Student: The target is a DUF2442 domain-containing protein from Eubacteriales: MPKITGLKPVEEYRIEIGFNNGNTIILDLKDKVQTTRFRELMDTNFFQQIKTDGNRIYWGEMTEISVTEIFELAQREIEDYF

The starting minibinder is: DEIEIAEEVIEILYRLMRIVDDLEIAVAEAEEEDDSEDGKRLLAILEALAYALKRAMRIAKRYLDRLQQ

A model of the two together, with the target as the first chain:
């Protein structure tokens, strides 16, 4: 899996995620913040305190998304759910 | 070994958290259309389960951290 080298939280729960292979993914969590798993991210100040260790993005101790899930979420945005 | 087991537990918990998150979304969407008592009860159970899994993940990670010191 590629490693995360850059993070830029943007408005309305979007994150620009840069990787060591030069690719960039824009992840939109607007629908995810409604779930129990991600509800803390509705607090904009908390959302902006995003961090990475290269293998995942995380907020605090309890909320994280792995690189594998980042790619899967980005692919879901392309595919319709029917 | 204990470290490998703890890492496997963490991976399994992560997968469970994703599954429950997807279930919470699906039930919430069904509740918008059907607004049933069973749907509301199921959603409440899924929310409680999601929270429990977040807590379990934190505990599992603290256990792994202790093993690696």
């Amino acid at each position: 899996m590629p490693k995360i080298t850059g993070l830029k939280p943007v408005e309305e729960y979007r994150i620009e995620i840069g990787f060591n292979n030069g690719n960039t993914i824009i992840l939109d969590l607007k629908d995810k913040v409604q779930t129990t798993r991600f509800r803390e991210l509705m607090d904009t100040n908390f959302f902006q305190q995003i961090k990475t260790d290269g293998n995942r993005i995380y907020w605090g101790e309890m909320t994280e998304i792995s690189v594998t899930e980042i790619f899967e979420l980005a692919q879901r945005e392309i595919e319709d759910y029917f | 070994d204990e470290i490998e087991i703890a890492e496997e537990v963490i991976e399994i918990l992560y997968r469970l958290m994703r599954i429950v998150d997807d279930l919470e979304i699906a039930v919430a969407e069904a509740e918008e259309e059907d607004d049933s008592e069973d749907g509301k009860r199921l959603l409440a159970i899924l929310e409680a389960l999601a929270y429990a899994l977040k807590r379990a993940m934190r505990i599992a990670k603290r256990y792994l951290d202790r093993l690696q010191q």

Tutor: Every structure and binding effect here is predicted; none is measured.

Student: The first mutant carries D21Y, D22Q, I25L and E47Q. Binder Asp21 and Asp22 pair with target Lys32, Ile25 touches target Thr35, and Glu47 grazes target Arg39. Improvement or regression?

Tutor: Neither; it is predicted to perform on par, so the starting design remains the working design. Both salt bridges to target Lys32 go, but Tyr21 lies against target Lys32, Thr35, Arg37 and Phe38, perhaps compensating.

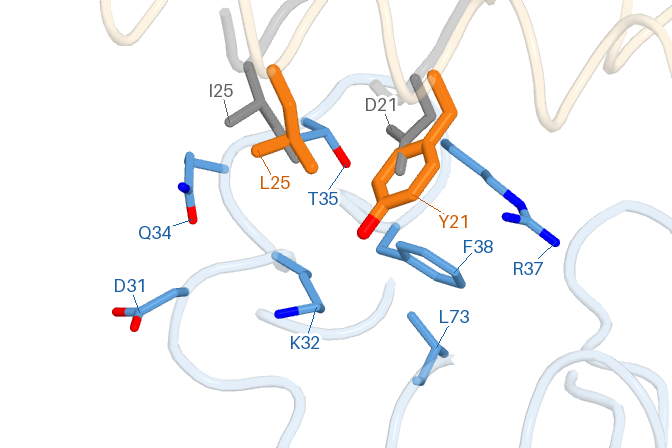
D21Y and I25L near target Lys32, Thr35 and Phe38, with old side chains gray, new ones orange and target residues blue. Dashes in these pictures mark polar contacts in a single prediction; the discussion ignores those that don't recur across predictions.

Student: Would M17I, E37R, A50M and K54M strengthen the grip? Binder Met17 grazes target Arg37, Glu37 has no steady partner, Ala50 touches target Thr36, and Lys54 bonds to target Arg37, Glu40 and Thr63.

Tutor: Yes, predicted binding strengthens, and this becomes the working design. Ile17, Met50 and Met54 all rest against target Arg37, which gains a salt bridge to binder Asp21. Nonpolar side chains probably suit that arginine's hydrocarbon stem, though no substitution can be credited alone.

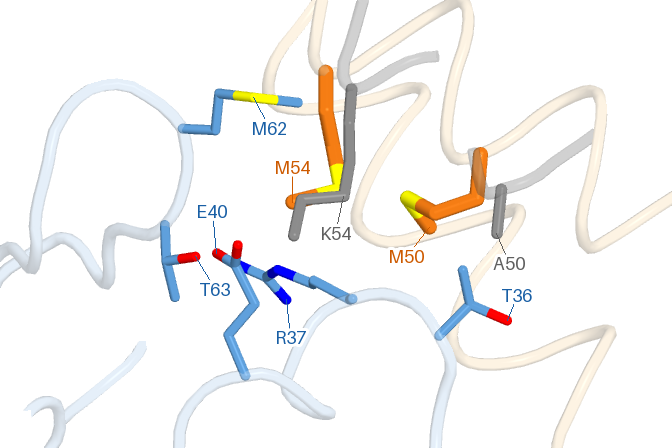
K54M and A50M near target Thr36, Arg37 and Met62.

Student: Would R18Y, E24G, I25R and M54I tighten or loosen it? Binder Arg18 pairs with target Glu69 and Glu72, Glu24 hydrogen-bonds to target Thr36, Ile25 touches target Thr35, and Met54 meets target Arg37 and Met62.

Tutor: Loosen it greatly, by prediction. No reliable complex emerges, so any explanation is tentative: tyrosine cannot form salt bridges, and glycine lacks a side chain and destabilizes helices.

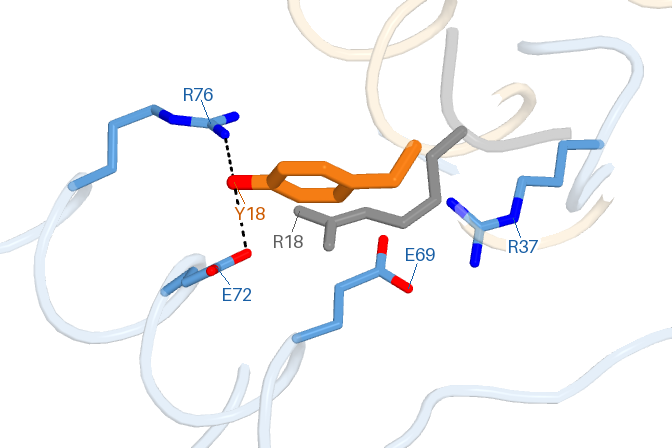
R18Y near target Glu69, Glu72 and Arg76.

Student: What happens with D21Q, E24H, R58Y and K61N? Binder Asp21 pairs with target Lys32 and Arg37, Glu24 bonds to target Thr36, and Arg58 and Lys61 pair with target Glu61 and Glu64, respectively.

Tutor: Predicted binding decreases sharply, and the binder's placement is uncertain. Removing four charges that faced complementary partners may be too much.

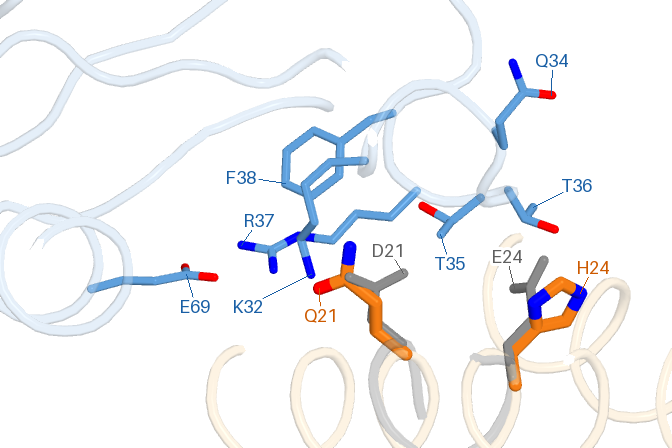
D21Q and E24H, laid onto the earlier design's pose, near target Lys32, Thr36 and Arg37.

Student: If the binder carried Y14H, R18Y, D21Y and R58V, would binding get stronger? Tyr14 hydrogen-bonds to target Arg37, Ser66 and Glu69, and the other three form salt bridges.

Tutor: No, it is expected to weaken. His14 bonds only to target Glu64, while Tyr18, Tyr21 and Val58 keep contact without charge pairing. The first mutant tolerated Tyr21, so the other losses may matter more.

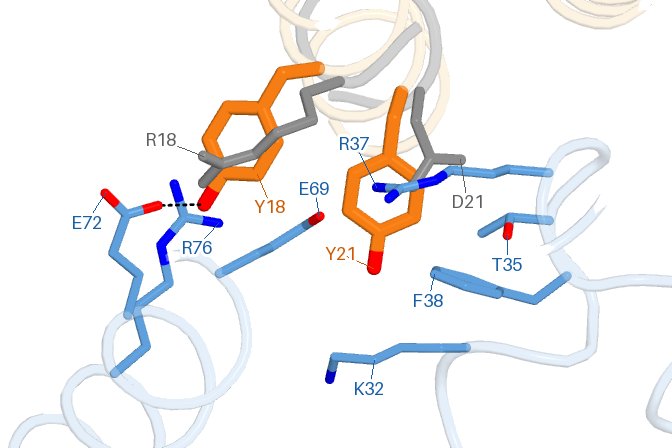
D21Y and R18Y near target Lys32, Arg37, Glu69 and Glu72.

Student: Should I worry about R18V, E24I, M54E and R62L? Binder Arg18 and Glu24 hold target Glu69 and Thr36, respectively, Met54 touches target Met62, and Arg62 pairs with target Glu61.

Tutor: Yes, binding is predicted to worsen greatly. Val18 touches target Glu69 without a salt bridge, Ile24 and Leu62 lose steady contact, and Glu54 hardly reaches its neighbors. Nonpolar groups at polar sites, and the reverse, probably explain it.

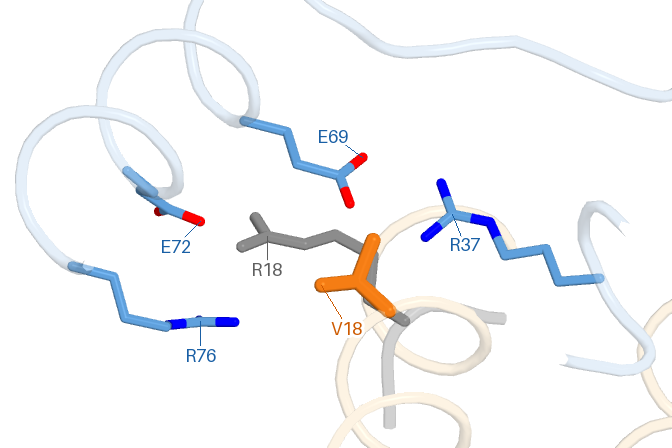
R18V near target Glu69 and Glu72.

Student: Is I17T, D21A, M50L and K61I an improvement or a regression? Binder Ile17, Asp21 and Met50 surround target Arg37, and Lys61 pairs with target Glu64.

Tutor: A large predicted regression, with no dependable binding arrangement. Stripping both charge pairing and nonpolar cover from target Arg37 is a plausible cause.

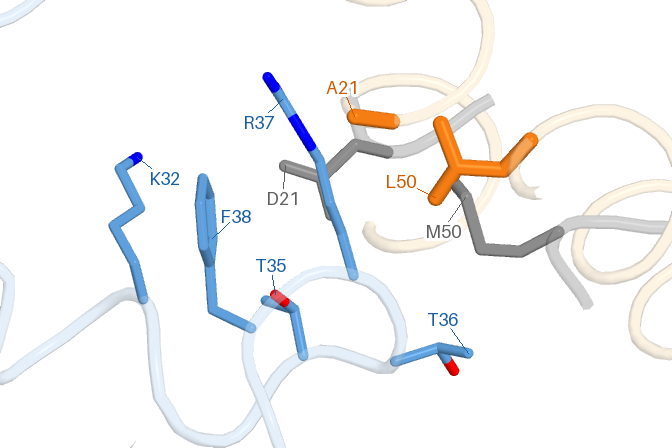
D21A and M50L near target Lys32, Thr36 and Arg37.

Student: Would Y14W, R18Q, E24N and Y51L strengthen the grip? Binder Tyr14 and Arg18 share target Glu69, while Glu24 and Tyr51 share target Thr36.

Tutor: No, the modelled grip weakens greatly. Leu51 keeps its contact, but Trp14 touches target Glu69 without hydrogen-bonding, and Gln18 and Asn24 only brush their partners. Losing three polar anchors is the likely cost.

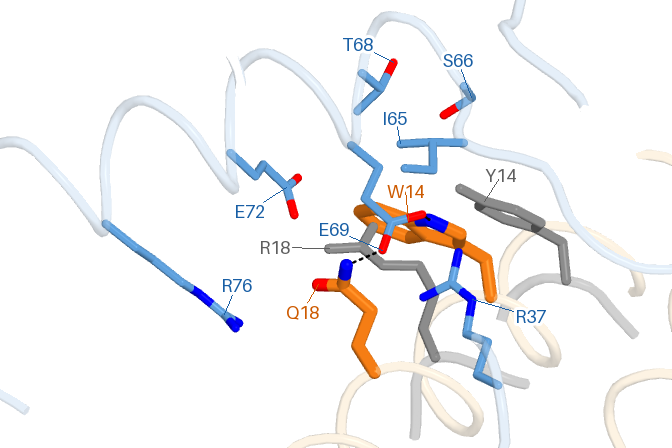
Y14W and R18Q near target Ser66, Glu69 and Glu72.

Student: Would D22W, E47L, M54A and R58E tighten or loosen it? Binder Asp22 now grazes target Lys32 and Arg76, Glu47 pairs with target Arg39, Met54 touches target Arg37 and Met62, and Arg58 pairs with target Glu61.

Tutor: Loosen it considerably, the predictions say. Trp22 finds no steady partner, Leu47 loses the salt bridge, and Ala54 seems too short. Glu58 faces target Glu61, probably turning attraction into repulsion.

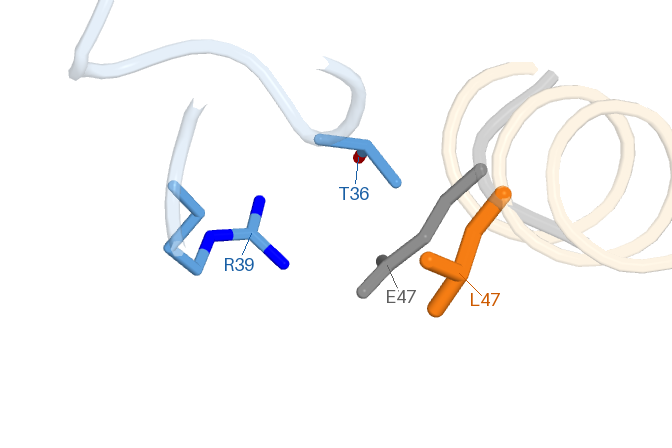
E47L near target Thr36 and Arg39.

Student: What happens with Y14H, E24Q, R58T and K61R? Binder Tyr14 bonds to target Ser66, Glu24 to target Thr36, Arg58 to target Glu61, and Lys61 to target Glu64.

Tutor: Computed binding decreases. Gln24, Thr58 and Arg61 retain polar contacts, but His14 only skims the target, and binder Asp21 loses target Lys32 and Thr35. Histidine may be too short to replace tyrosine.

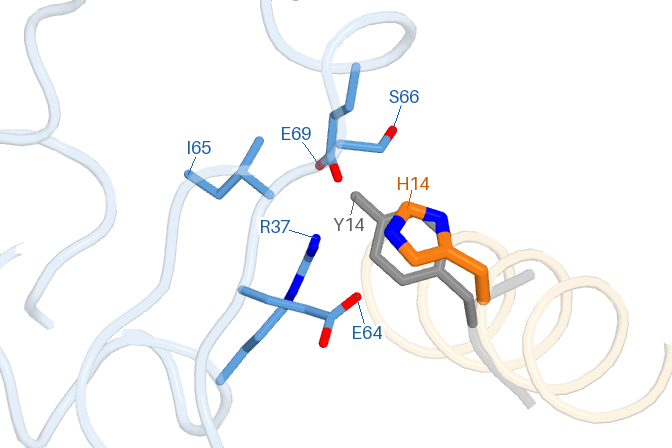
Y14H near target Arg37, Ser66 and Glu69.

Student: With D21N, E24A, M50I and R58K, would binding get stronger? Binder Asp21, Glu24 and Met50 hold the target's Thr35 to Arg37 loop, and Arg58 pairs with target Glu61.

Tutor: No, it is predicted to weaken severely, leaving no trustworthy pose. Asparagine lacks aspartate's charge and alanine's side chain cannot hydrogen-bond, which could release that loop.

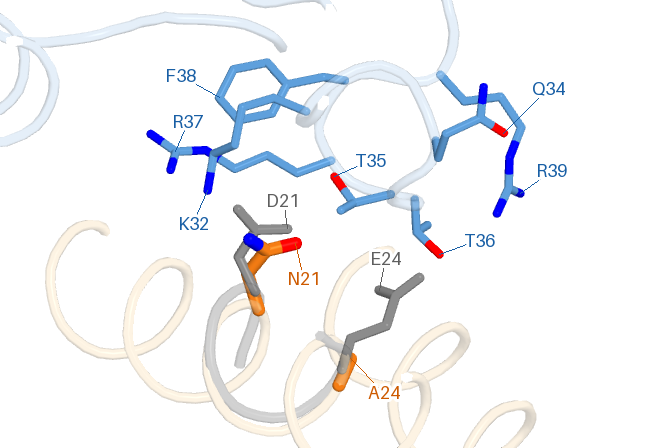
D21N and E24A, laid onto the earlier design's pose, near target Lys32, Thr35, Thr36 and Arg37.

Student: Might Y14K, D21Q, M50T and R58W wreck binding? Binder Tyr14, Asp21 and Met50 all contact target Arg37, and Arg58 meets target Glu61 and Met62.

Tutor: Yes, a steep drop is predicted. Thr50 and Trp58 stay in contact, but Lys14 merely grazes target Glu64, and Gln21 hydrogen-bonds to target Arg37 without salt bridges. Binder Arg18 also loses its bridge to target Glu69, suggesting wider disruption of the polar network.

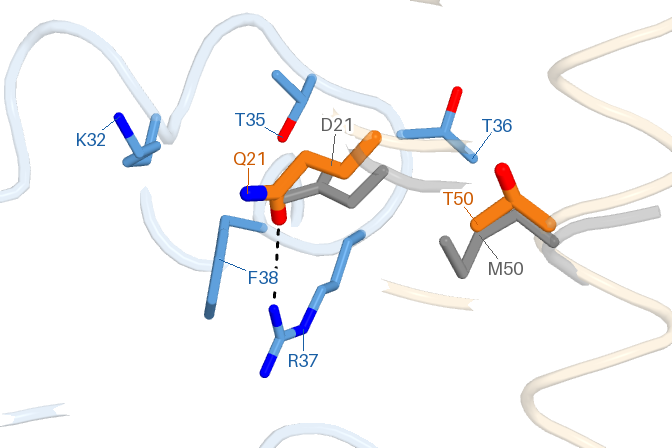
D21Q and M50T near target Thr35, Thr36 and Arg37.

Student: Is R18Q, D21E, E24I and E47Q an improvement or a regression? The original residues bond to target Glu69, Lys32, Thr36 and Arg39, respectively.

Tutor: A large predicted regression, without a credible complex. Glu21 keeps the charge but adds length, and three other charges vanish, so blame cannot be assigned.

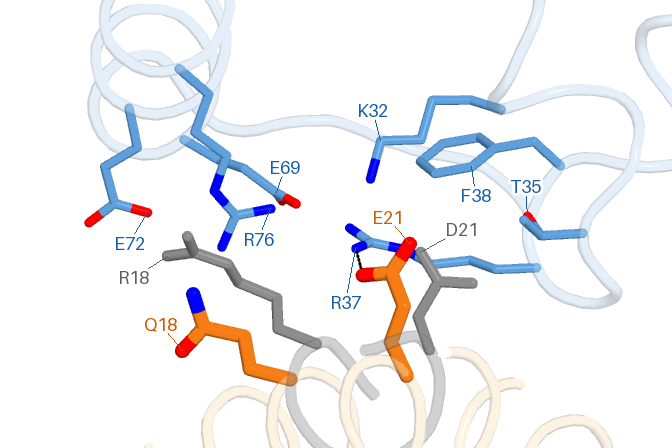
D21E and R18Q near target Lys32, Arg37, Glu69 and Glu72.

Student: Would D1S, I25L, M57H and R58L strengthen the grip? Binder Asp1 and Met57 lack steady partners, Ile25 touches target Thr35, and Arg58 meets target Glu61 and Met62.

Tutor: Yes, modelled binding strengthens, making this the working design. Leu25 and Leu58 keep those neighbors, His57 brushes target Glu64, and Ser1 stays free. Binder Asp21 gains target Phe38, and Asp22 pairs with target Lys32. Position 58's salt bridge appears dispensable, but the contacts don't single out a cause.

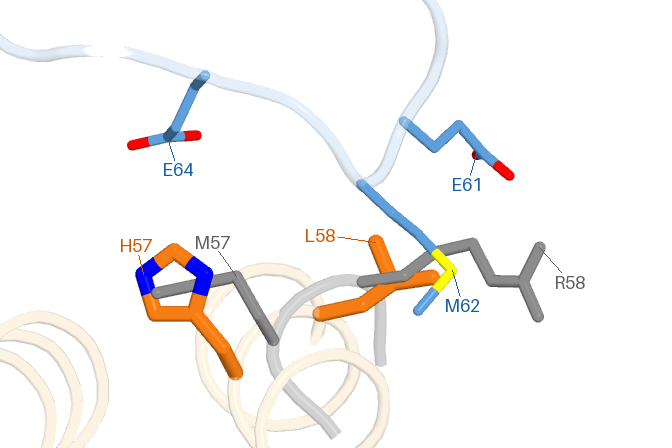
R58L and M57H near target Glu61, Met62 and Glu64.

Student: Would I17M, D22E, Y51F and R62K tighten or loosen it? Binder Ile17 touches target Arg37, Asp22 pairs with target Lys32 and Arg76, Tyr51 touches target Thr36, and Arg62 pairs with target Glu61.

Tutor: Neither, by prediction, so the working design stays. Contact with target Arg37 thins and Glu22 pairs only with target Arg76, but Phe51 and Lys62 keep their partners. Preserving each side chain's character probably limits the effect.

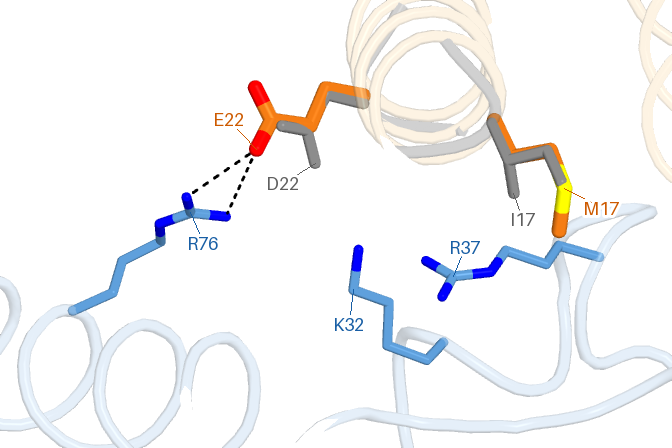
D22E and I17M near target Lys32, Arg37 and Arg76.

Student: What happens with Y14F, R18Q, E24Q and E47Q? Binder Tyr14 and Arg18 bond to target Glu69, Glu24 to target Thr36, and Glu47 to target Arg39.

Tutor: Predicted binding decreases. Gln24 and Gln47 still hydrogen-bond, but Phe14 loses tyrosine's hydrogen bonds and Gln18 forms no salt bridges. The hydroxyl and charges seem to matter beyond shape.

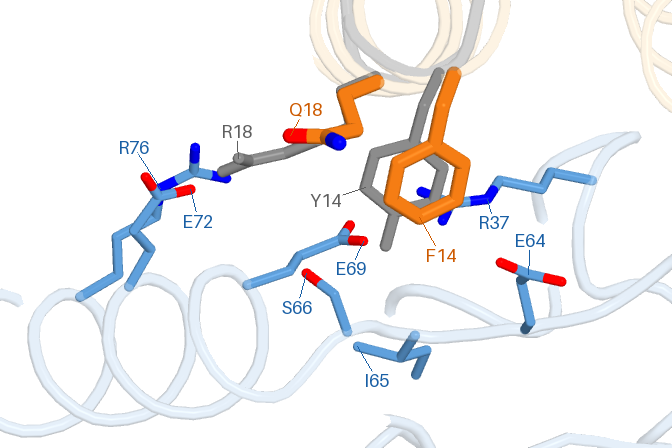
Y14F and R18Q near target Arg37, Ser66, Glu69 and Glu72.

Student: Which design comes out best?

Tutor: The one carrying M17I, E37R, A50M and K54M plus D1S, I25L, M57H and R58L, with a confidently modelled interface and better predicted binding than the start: SEIEIAEEVIEILYRLIRIVDDLELAVAEAEEEDDSRDGKRLLAILEALMYALMRAHLIAKRYLDRLQQ

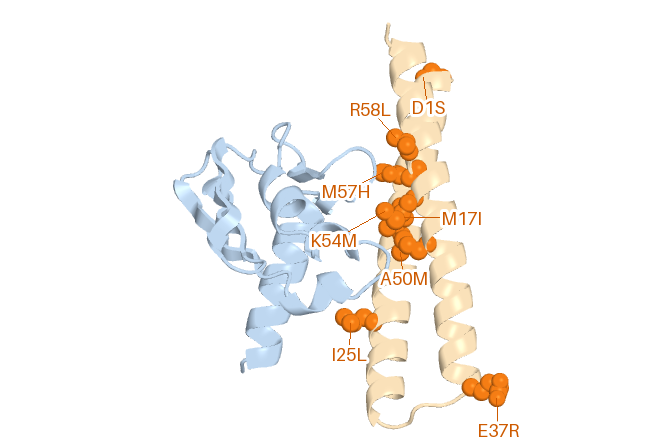
The final complex, with the target pale blue, the binder pale orange and side chains changed from the start as orange spheres.

Student: What does this target want from a binder?

Tutor: The predictions favor polar anchors beside a nonpolar patch. On the binder's first helix, keep Tyr14 for target Arg37, Ser66 and Glu69, Arg18 for target Glu69 and Glu72, and Glu24 for target Thr36. Every mutant altering one of these fares worse, though always alongside other substitutions. Asp21 suits target Lys32 and Arg37, although tyrosine is tolerated once.

Nonpolar side chains at binder positions 17, 25, 50, 54 and 58 suit the target's Thr35 to Arg37 loop and Met62. Around them, the models favor acids at binder positions 22 and 47 and bases at 61 and 62. Avoid removing several polar anchors together, making position 54 tiny or acidic, or placing an acid opposite target Glu61.